# A Minibinder for a Helical DUF465 Protein

An arginine stood out at the edge of this binding site, offering both a positive charge and a long hydrocarbon stem. It belonged to the target, a DUF465 domain-containing protein from an unclassified Nitrobacter.

Target sequence: MHHVLIQERTKQLISDLRGLIHLLDRNIQLAEKAQNSGIPNLDRLASARKLKGRKDALIATICRLR

Starting 88-residue minibinder: SNLSILELLRLVLEGGDIEAFEREVEEYRREAGEEVAALFHLIVLRQVYWRDPELAERVERALEEMGGESVEIARRKFREFVEEERRR

The two are predicted to dock like this:
Amino acid sequence: MHHVLIQERTKQLISDLRGLIHLLDRNIQLAEKAQNSGIPNLDRLASARKLKGRKDALIATICRLR
Amino acid sequence: SNLSILELLRLVLEGGDIEAFEREVEEYRREAGEEVAALFHLIVLRQVYWRDPELAERVERALEEMGGESVEIARRKFREFVEEERRR
């Protein structure tokens, strides 16, 4: 029972982190498409770069949890 | 900000450092919007609840004082989660 609950919690955390990665990817893609189709915006580029770093950290966290 | 979500969870669970958590999520909200921030709040609230439900209530109250769209979305979903957990 307790062991099964711990496994469920870890699976839920991994699922949640994947959801967060998905949302970050969507925001990164939107920022990059806007840059490619218009006037470059340094704030948007800096934000996209930071979100990529956060995404990479979340991916690394998932790998450690598996 | 350099803290991973696991480090933030540890800080909240061990020391109740809600201010560090709030700072990190506000950065997420500013950079990626309310939906990302709401999910981040919800993730932390669920993980804290499983380990220490009373601490999760304290975190939820601190978030309520901040207010905002992401907080209200996260609180609503968190309450649904708590009700589901109590039925188990």

All structures and effects described here were computed, and none was confirmed by experiment.

That arginine, the target's Arg54, met Glu24, Glu27, Tyr28 and Glu31 of the binder's second helix. The binder's third helix ran along target Leu13, Leu20, Leu23 and Leu24, with polar contacts to Arg9, Asp16 and Arg26. Every mutation below was made in the binder, and each mutant was compared with the parent sequence, meaning the best design so far.

## The second and third helices

The first mutant changed alanine 32 to proline, glutamate 35 to phenylalanine and arginine 46 to lysine, and was predicted to be severely damaging. In the parent, Ala32 grazed target Leu24, Asn27 and Leu51, while Glu35 lay against Leu23 and paired with Arg26, and Arg46 paired with Asp16. The mutant could not be placed reliably on the target. Proline may have distorted the helix, and phenylalanine cannot form a salt bridge, but neither was tested alone.

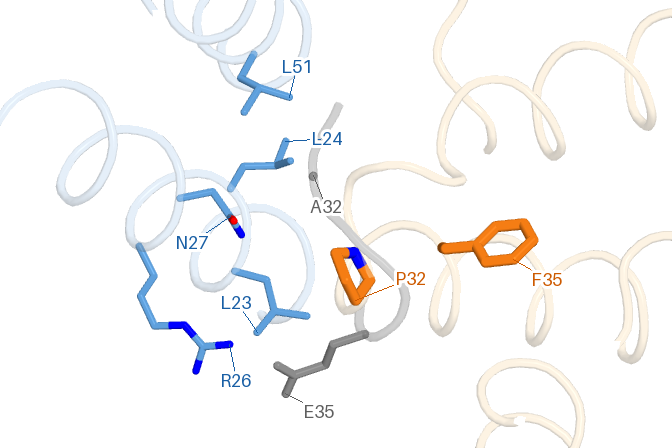
Alanine 32 to proline and glutamate 35 to phenylalanine, overlaid on the parent's pose near Leu23, Arg26 and Asn27, with old side chains gray, new ones orange and target residues blue. Dashes in these pictures mark polar contacts in a single prediction; the text counts only contacts that most of the models share.

Leucine 39 to methionine was predicted to be tolerated. Leucine had covered target Gly19, Leu20 and Leu23, whereas methionine lay against Asp16 and Leu20. Elsewhere, binder Arg51 came near the like charge of target Arg9. One hydrophobic side chain apparently substituted for another, and the parent was retained.

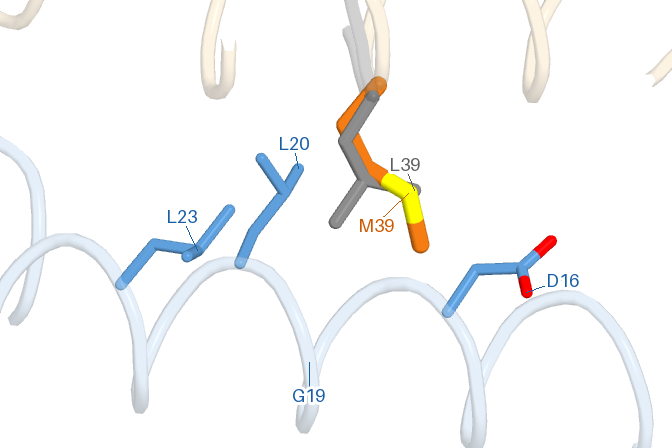
Leucine 39 to methionine beside target Asp16, Gly19, Leu20 and Leu23.

## Around Arg54

Glutamate 24 to asparagine was predicted to leave binding essentially unchanged. The salt bridge to target Arg54 disappeared, as did the contacts of binder Glu35 with Arg26 and Leu39 with Gly19. With Glu27 and Glu31 still available to Arg54, this acid was probably redundant.

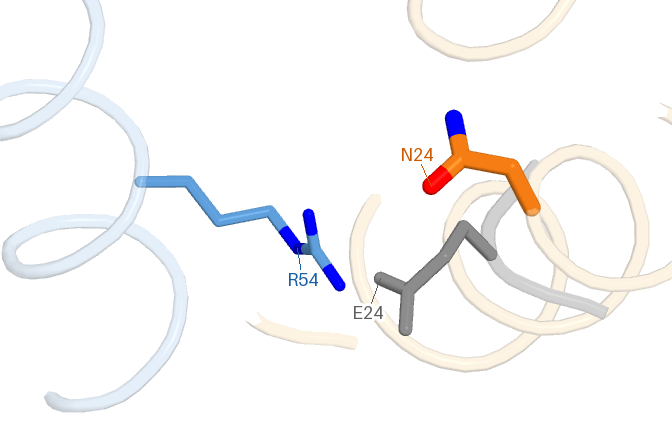
Glutamate 24 to asparagine beside target Arg54.

Serine 1 to asparagine was predicted to be neutral. The terminal serine had only brushed target Arg54, and asparagine made no lasting contact, so little was at stake. Neither mutation was kept.

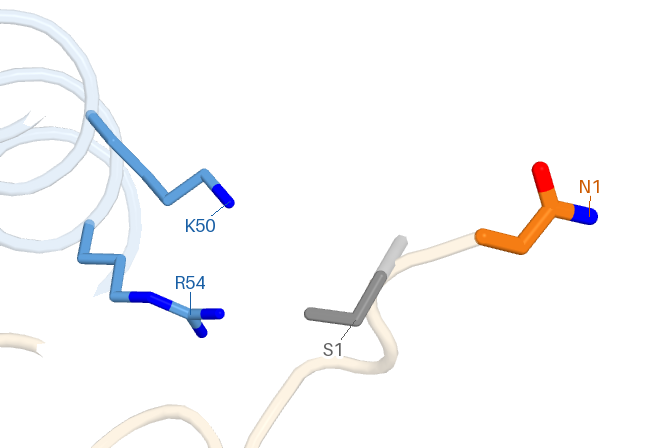
Serine 1 to asparagine near target Lys50 and Arg54.

## The leucine face and its charged borders

Tyrosine 28 to phenylalanine, glutamate 35 to lysine and isoleucine 43 to phenylalanine were together predicted to weaken binding greatly. Tyr28 had rested on target Arg54, Glu35 had paired with Arg26, and Ile43 had covered Asp16 and Leu20. No dependable complex emerged. Repulsion from Arg26 or crowding at Leu20 could have contributed, but the causes were not separable.

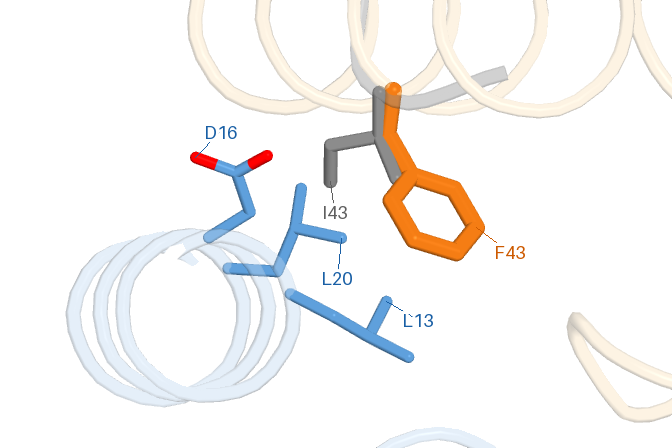
Isoleucine 43 to phenylalanine among target Leu13, Asp16 and Leu20.

The next mutant combined isoleucine 5 to alanine, glutamate 24 to arginine and glutamate 31 to proline, and was predicted to be highly damaging. It shortened the side chain touching target Leu17, reversed a charge facing Arg54, and removed Glu31's salt bridges to Lys50 and Arg54. It also put proline into a helix. Any of these might explain why its position on the target was uncertain.

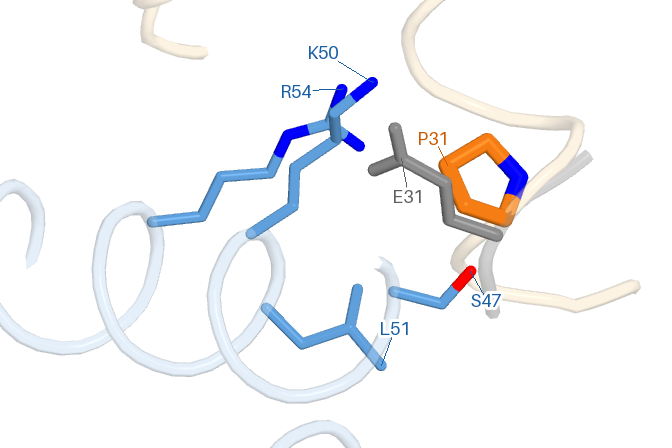
Glutamate 31 to proline near target Lys50, Leu51 and Arg54.

Valine 36 to tryptophan, arginine 46 to histidine and tryptophan 50 to glutamate were likewise predicted to weaken binding sharply. Val36 had fitted against target Leu23 and Leu24, Arg46 had paired with Asp16, and Trp50 had lain over Arg9 and Gln12. Without a trustworthy structure, crowding at position 36 and loss of the ring at position 50 remained only candidate explanations.

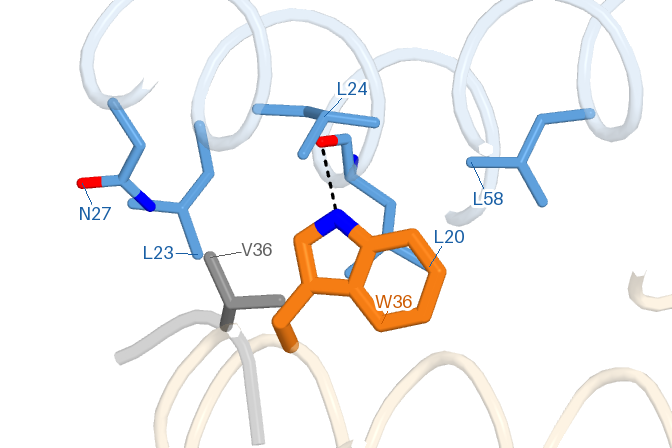
Valine 36 to tryptophan beside target Leu20, Leu23 and Leu24.

Alanine 32 to leucine, on its own, was predicted to be severely damaging. Alanine had made only glancing contact with target Leu24, Asn27 and Leu51, yet the mutant had no well-defined binding mode. A lightly contacting residue is not necessarily beside an empty pocket, and this one probably had little room to grow.

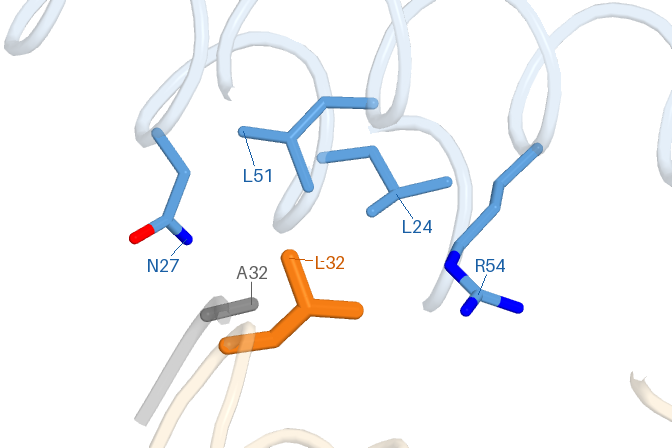
Alanine 32 to leucine among target Leu24, Asn27 and Leu51.

## The surface from Arg9 to Asn27

Serine 1 to tryptophan, glutamate 24 to methionine and arginine 46 to histidine were jointly predicted to be tolerated. Neither Trp1 nor Met24 held on to target Arg54. His46 replaced the Asp16 salt bridge with hydrogen bonds to Gln12 and Asp16, which may have compensated. Binder Trp50 shifted from Gln12 toward Glu8, Gln47 left Leu13, and Ala32 settled against Asn27. The parent stayed, but the result suggested that histidine alone had not caused the earlier large loss.

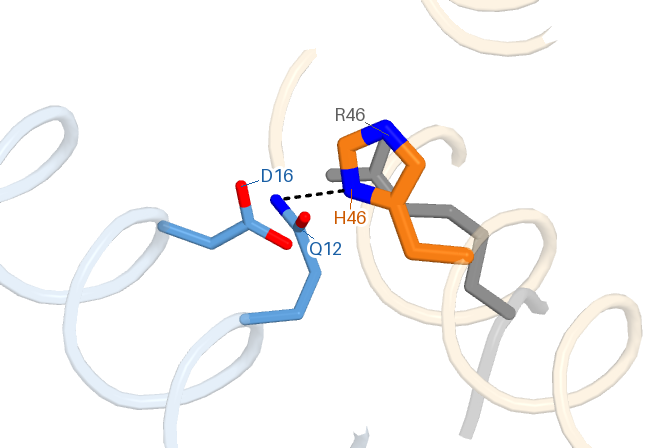
Arginine 46 to histidine beside target Gln12 and Asp16.

Glutamine 47 to asparagine was predicted to make little difference and was not adopted. Glutamine had hydrogen-bonded to the backbone of target Arg9 and leaned on Leu13. The shorter amide only skimmed Leu13 and Asp16, so that hydrogen bond appeared dispensable.

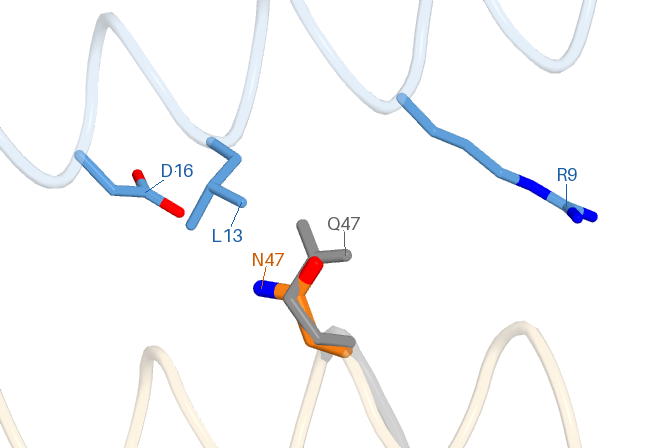
Glutamine 47 to asparagine near target Arg9, Leu13 and Asp16.

Isoleucine 43 to arginine was predicted to weaken binding drastically. Isoleucine had sat against target Asp16 and Leu20, and the mutant found no convincing placement. Although a nearby aspartate might seem to invite arginine, this position probably needed a nonpolar side chain to cover the leucine.

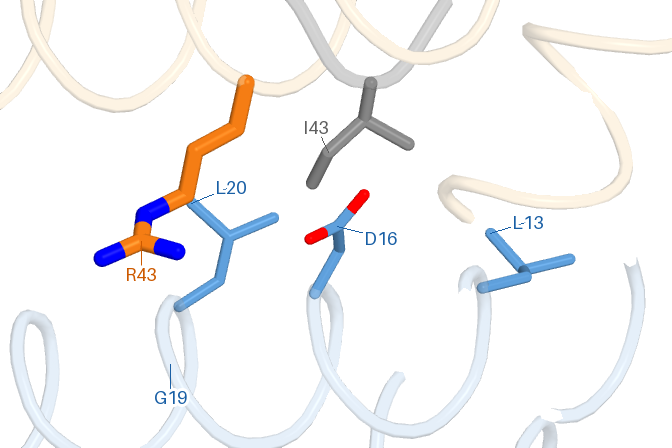
Isoleucine 43 to arginine among target Leu13, Asp16, Gly19 and Leu20.

Alanine 32 to asparagine was predicted to be damaging, though less so than leucine. In place of alanine's light contacts, the residue formed a backbone hydrogen bond to target Asn27. Such a bond needs no particular side chain, and the added bulk again seemed the likelier influence.

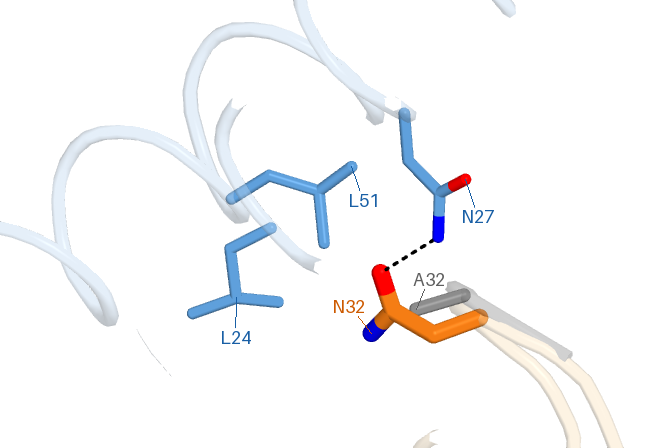
Alanine 32 to asparagine beside target Leu24, Asn27 and Leu51.

Glutamine 47 to isoleucine was predicted to weaken binding. Contact with target Leu13 survived, while the hydrogen bond to Arg9 was lost. Asparagine had lost that bond without penalty, so the contacts did not explain the difference. A branched, nonpolar side chain may have suited this spot less well than an amide.

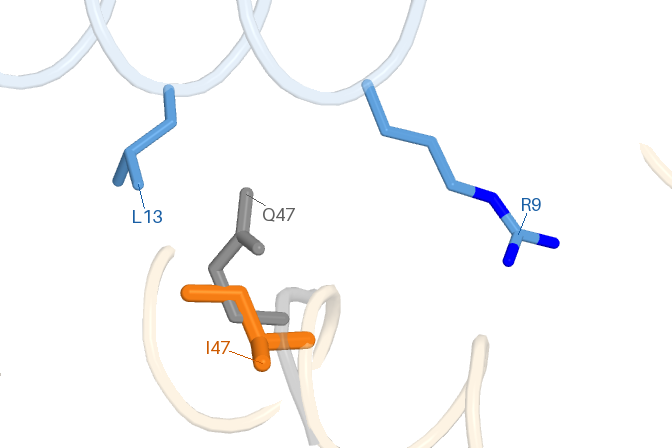
Glutamine 47 to isoleucine beside target Arg9 and Leu13.

Leucine 6 to isoleucine, isoleucine 43 to methionine and glutamine 47 to tyrosine were predicted to be damaging in combination. Residue 6 moved from target Thr61 to Leu13, Met43 preserved the contacts with Asp16 and Leu20, and Tyr47 found no steady partner. Binder Val36 also lost Leu24, while Ala32 gained Asn27 and Arg46 gained Gln12. The result fitted a preference for an amide at position 47 without isolating it.

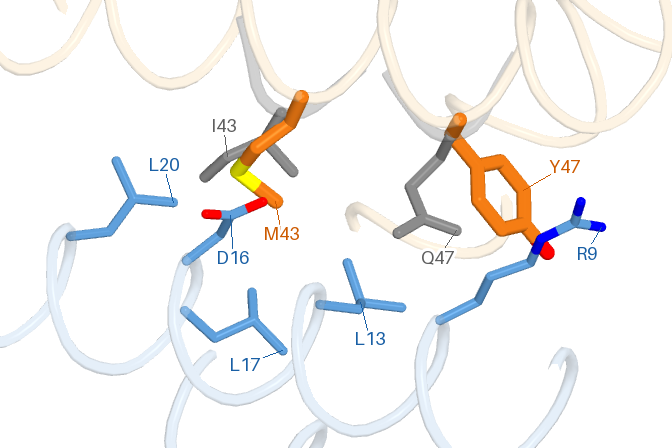
Isoleucine 43 to methionine and glutamine 47 to tyrosine near target Arg9, Leu13, Asp16 and Leu20.

Alanine 32 to lysine, arginine 46 to glutamine and tryptophan 50 to glutamine were predicted to weaken binding severely. The mutant gave up the charge facing target Asp16 and the ring over Arg9 and Gln12, and it could not be docked with confidence. Enlarging residue 32 might have been enough, given the single mutants there, but all three changes could have contributed.

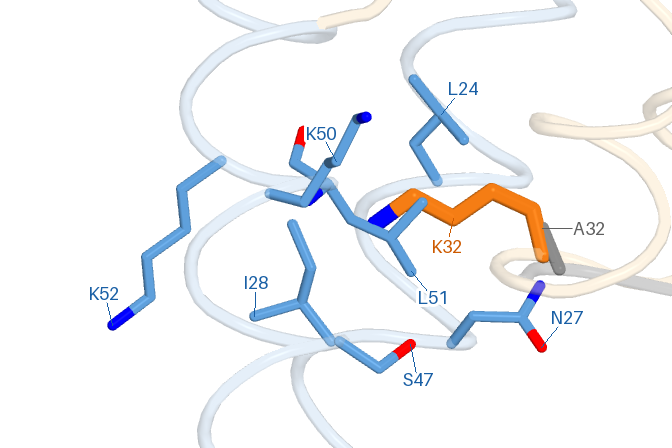
Alanine 32 to lysine, overlaid on the parent's pose near target Leu24, Asn27, Lys50 and Leu51.

Glutamine 47 to aspartate was predicted to be very damaging. Glutamine had reached target Arg9 and Leu13, but no reliable arrangement was found for the mutant. Because similarly sized asparagine was tolerated, charge was the likely cause, perhaps through repulsion from target Asp16 or burial beside Leu13.

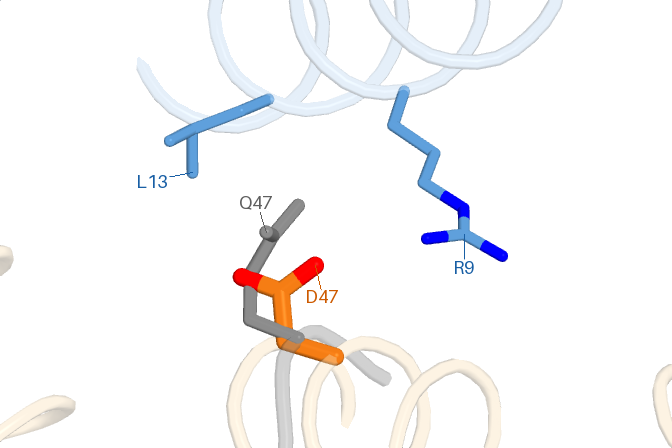
Glutamine 47 to aspartate beside target Arg9 and Leu13.

## Between Leu20 and Arg54

Valine 36 to alanine was predicted to be advantageous. Valine had pressed against target Leu23 and Leu24, while alanine only brushed Leu20 and Leu23. Binder Tyr28, however, now reached Leu20. Removing bulk may have let the surrounding surfaces fit more closely, consistent with the poor showing of the mutant containing Trp36. This mutant became the parent sequence.

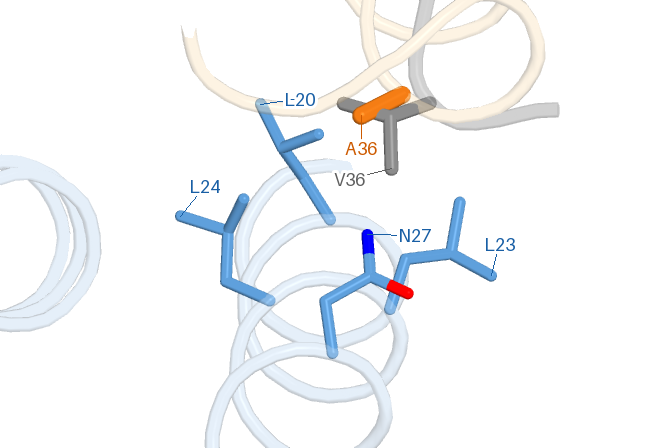
Valine 36 to alanine beside target Leu20, Leu23, Leu24 and Asn27.

On that background, glutamate 27 to alanine, tyrosine 28 to tryptophan and arginine 46 to lysine were predicted to strengthen binding. Ala27 gave up a salt bridge to target Arg54, and Lys46 preserved the one to Asp16. Trp28 kept tyrosine's contacts with Leu20 and Arg54 and added Leu24. Binder Ile43 gained Leu17, while Leu39 lost Gly19 and Phe40 lost Leu20. Wider coverage by the larger ring was a plausible explanation, although no mutant isolated it. All three mutations were carried forward.

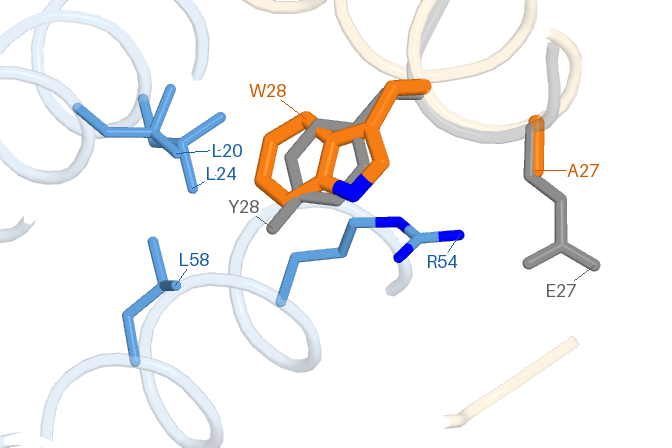
Tyrosine 28 to tryptophan and glutamate 27 to alanine near target Leu20, Leu24, Arg54 and Leu58.

## The whole interface

The best design overall carried Ala27, Trp28, Ala36 and Lys46. It had a confidently modelled interface and was predicted to bind far more strongly than the starting design.

Final sequence: SNLSILELLRLVLEGGDIEAFEREVEAWRREAGEEAAALFHLIVLKQVYWRDPELAERVERALEEMGGESVEIARRKFREFVEEERRR

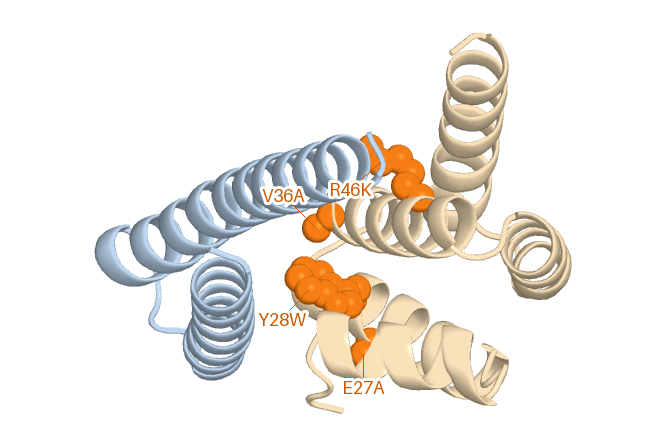
The final complex, with the target pale blue, the binder pale orange and the side chains that differ from the start as orange spheres.

The predictions favored a binder that covered the target's leucine face closely without overfilling it. Binder positions 28, 39 and 43 carried this surface, all converging on target Leu20. The best combination placed tryptophan at 28, reaching Leu24 and the stem of Arg54, with leucine at 39 and isoleucine at 43. Methionine also served at 39. Alanine was the preferred residue among those tried at both 32 and 36.

Around that core, the favored design kept acids at binder positions 31 and 35 for target Arg54 and Arg26, and Trp50 over Arg9 and Gln12, although none was tested alone. Position 46 faced Asp16 with a hydrogen-bond donor, whether lysine, arginine or histidine, and position 47 preferred a neutral amide. The acids at 24 and 27 each appeared dispensable. The predictions argued against added bulk at 32, arginine at 43, and aspartate or isoleucine at 47, and, less directly, against a large ring at 36 or proline in the second helix.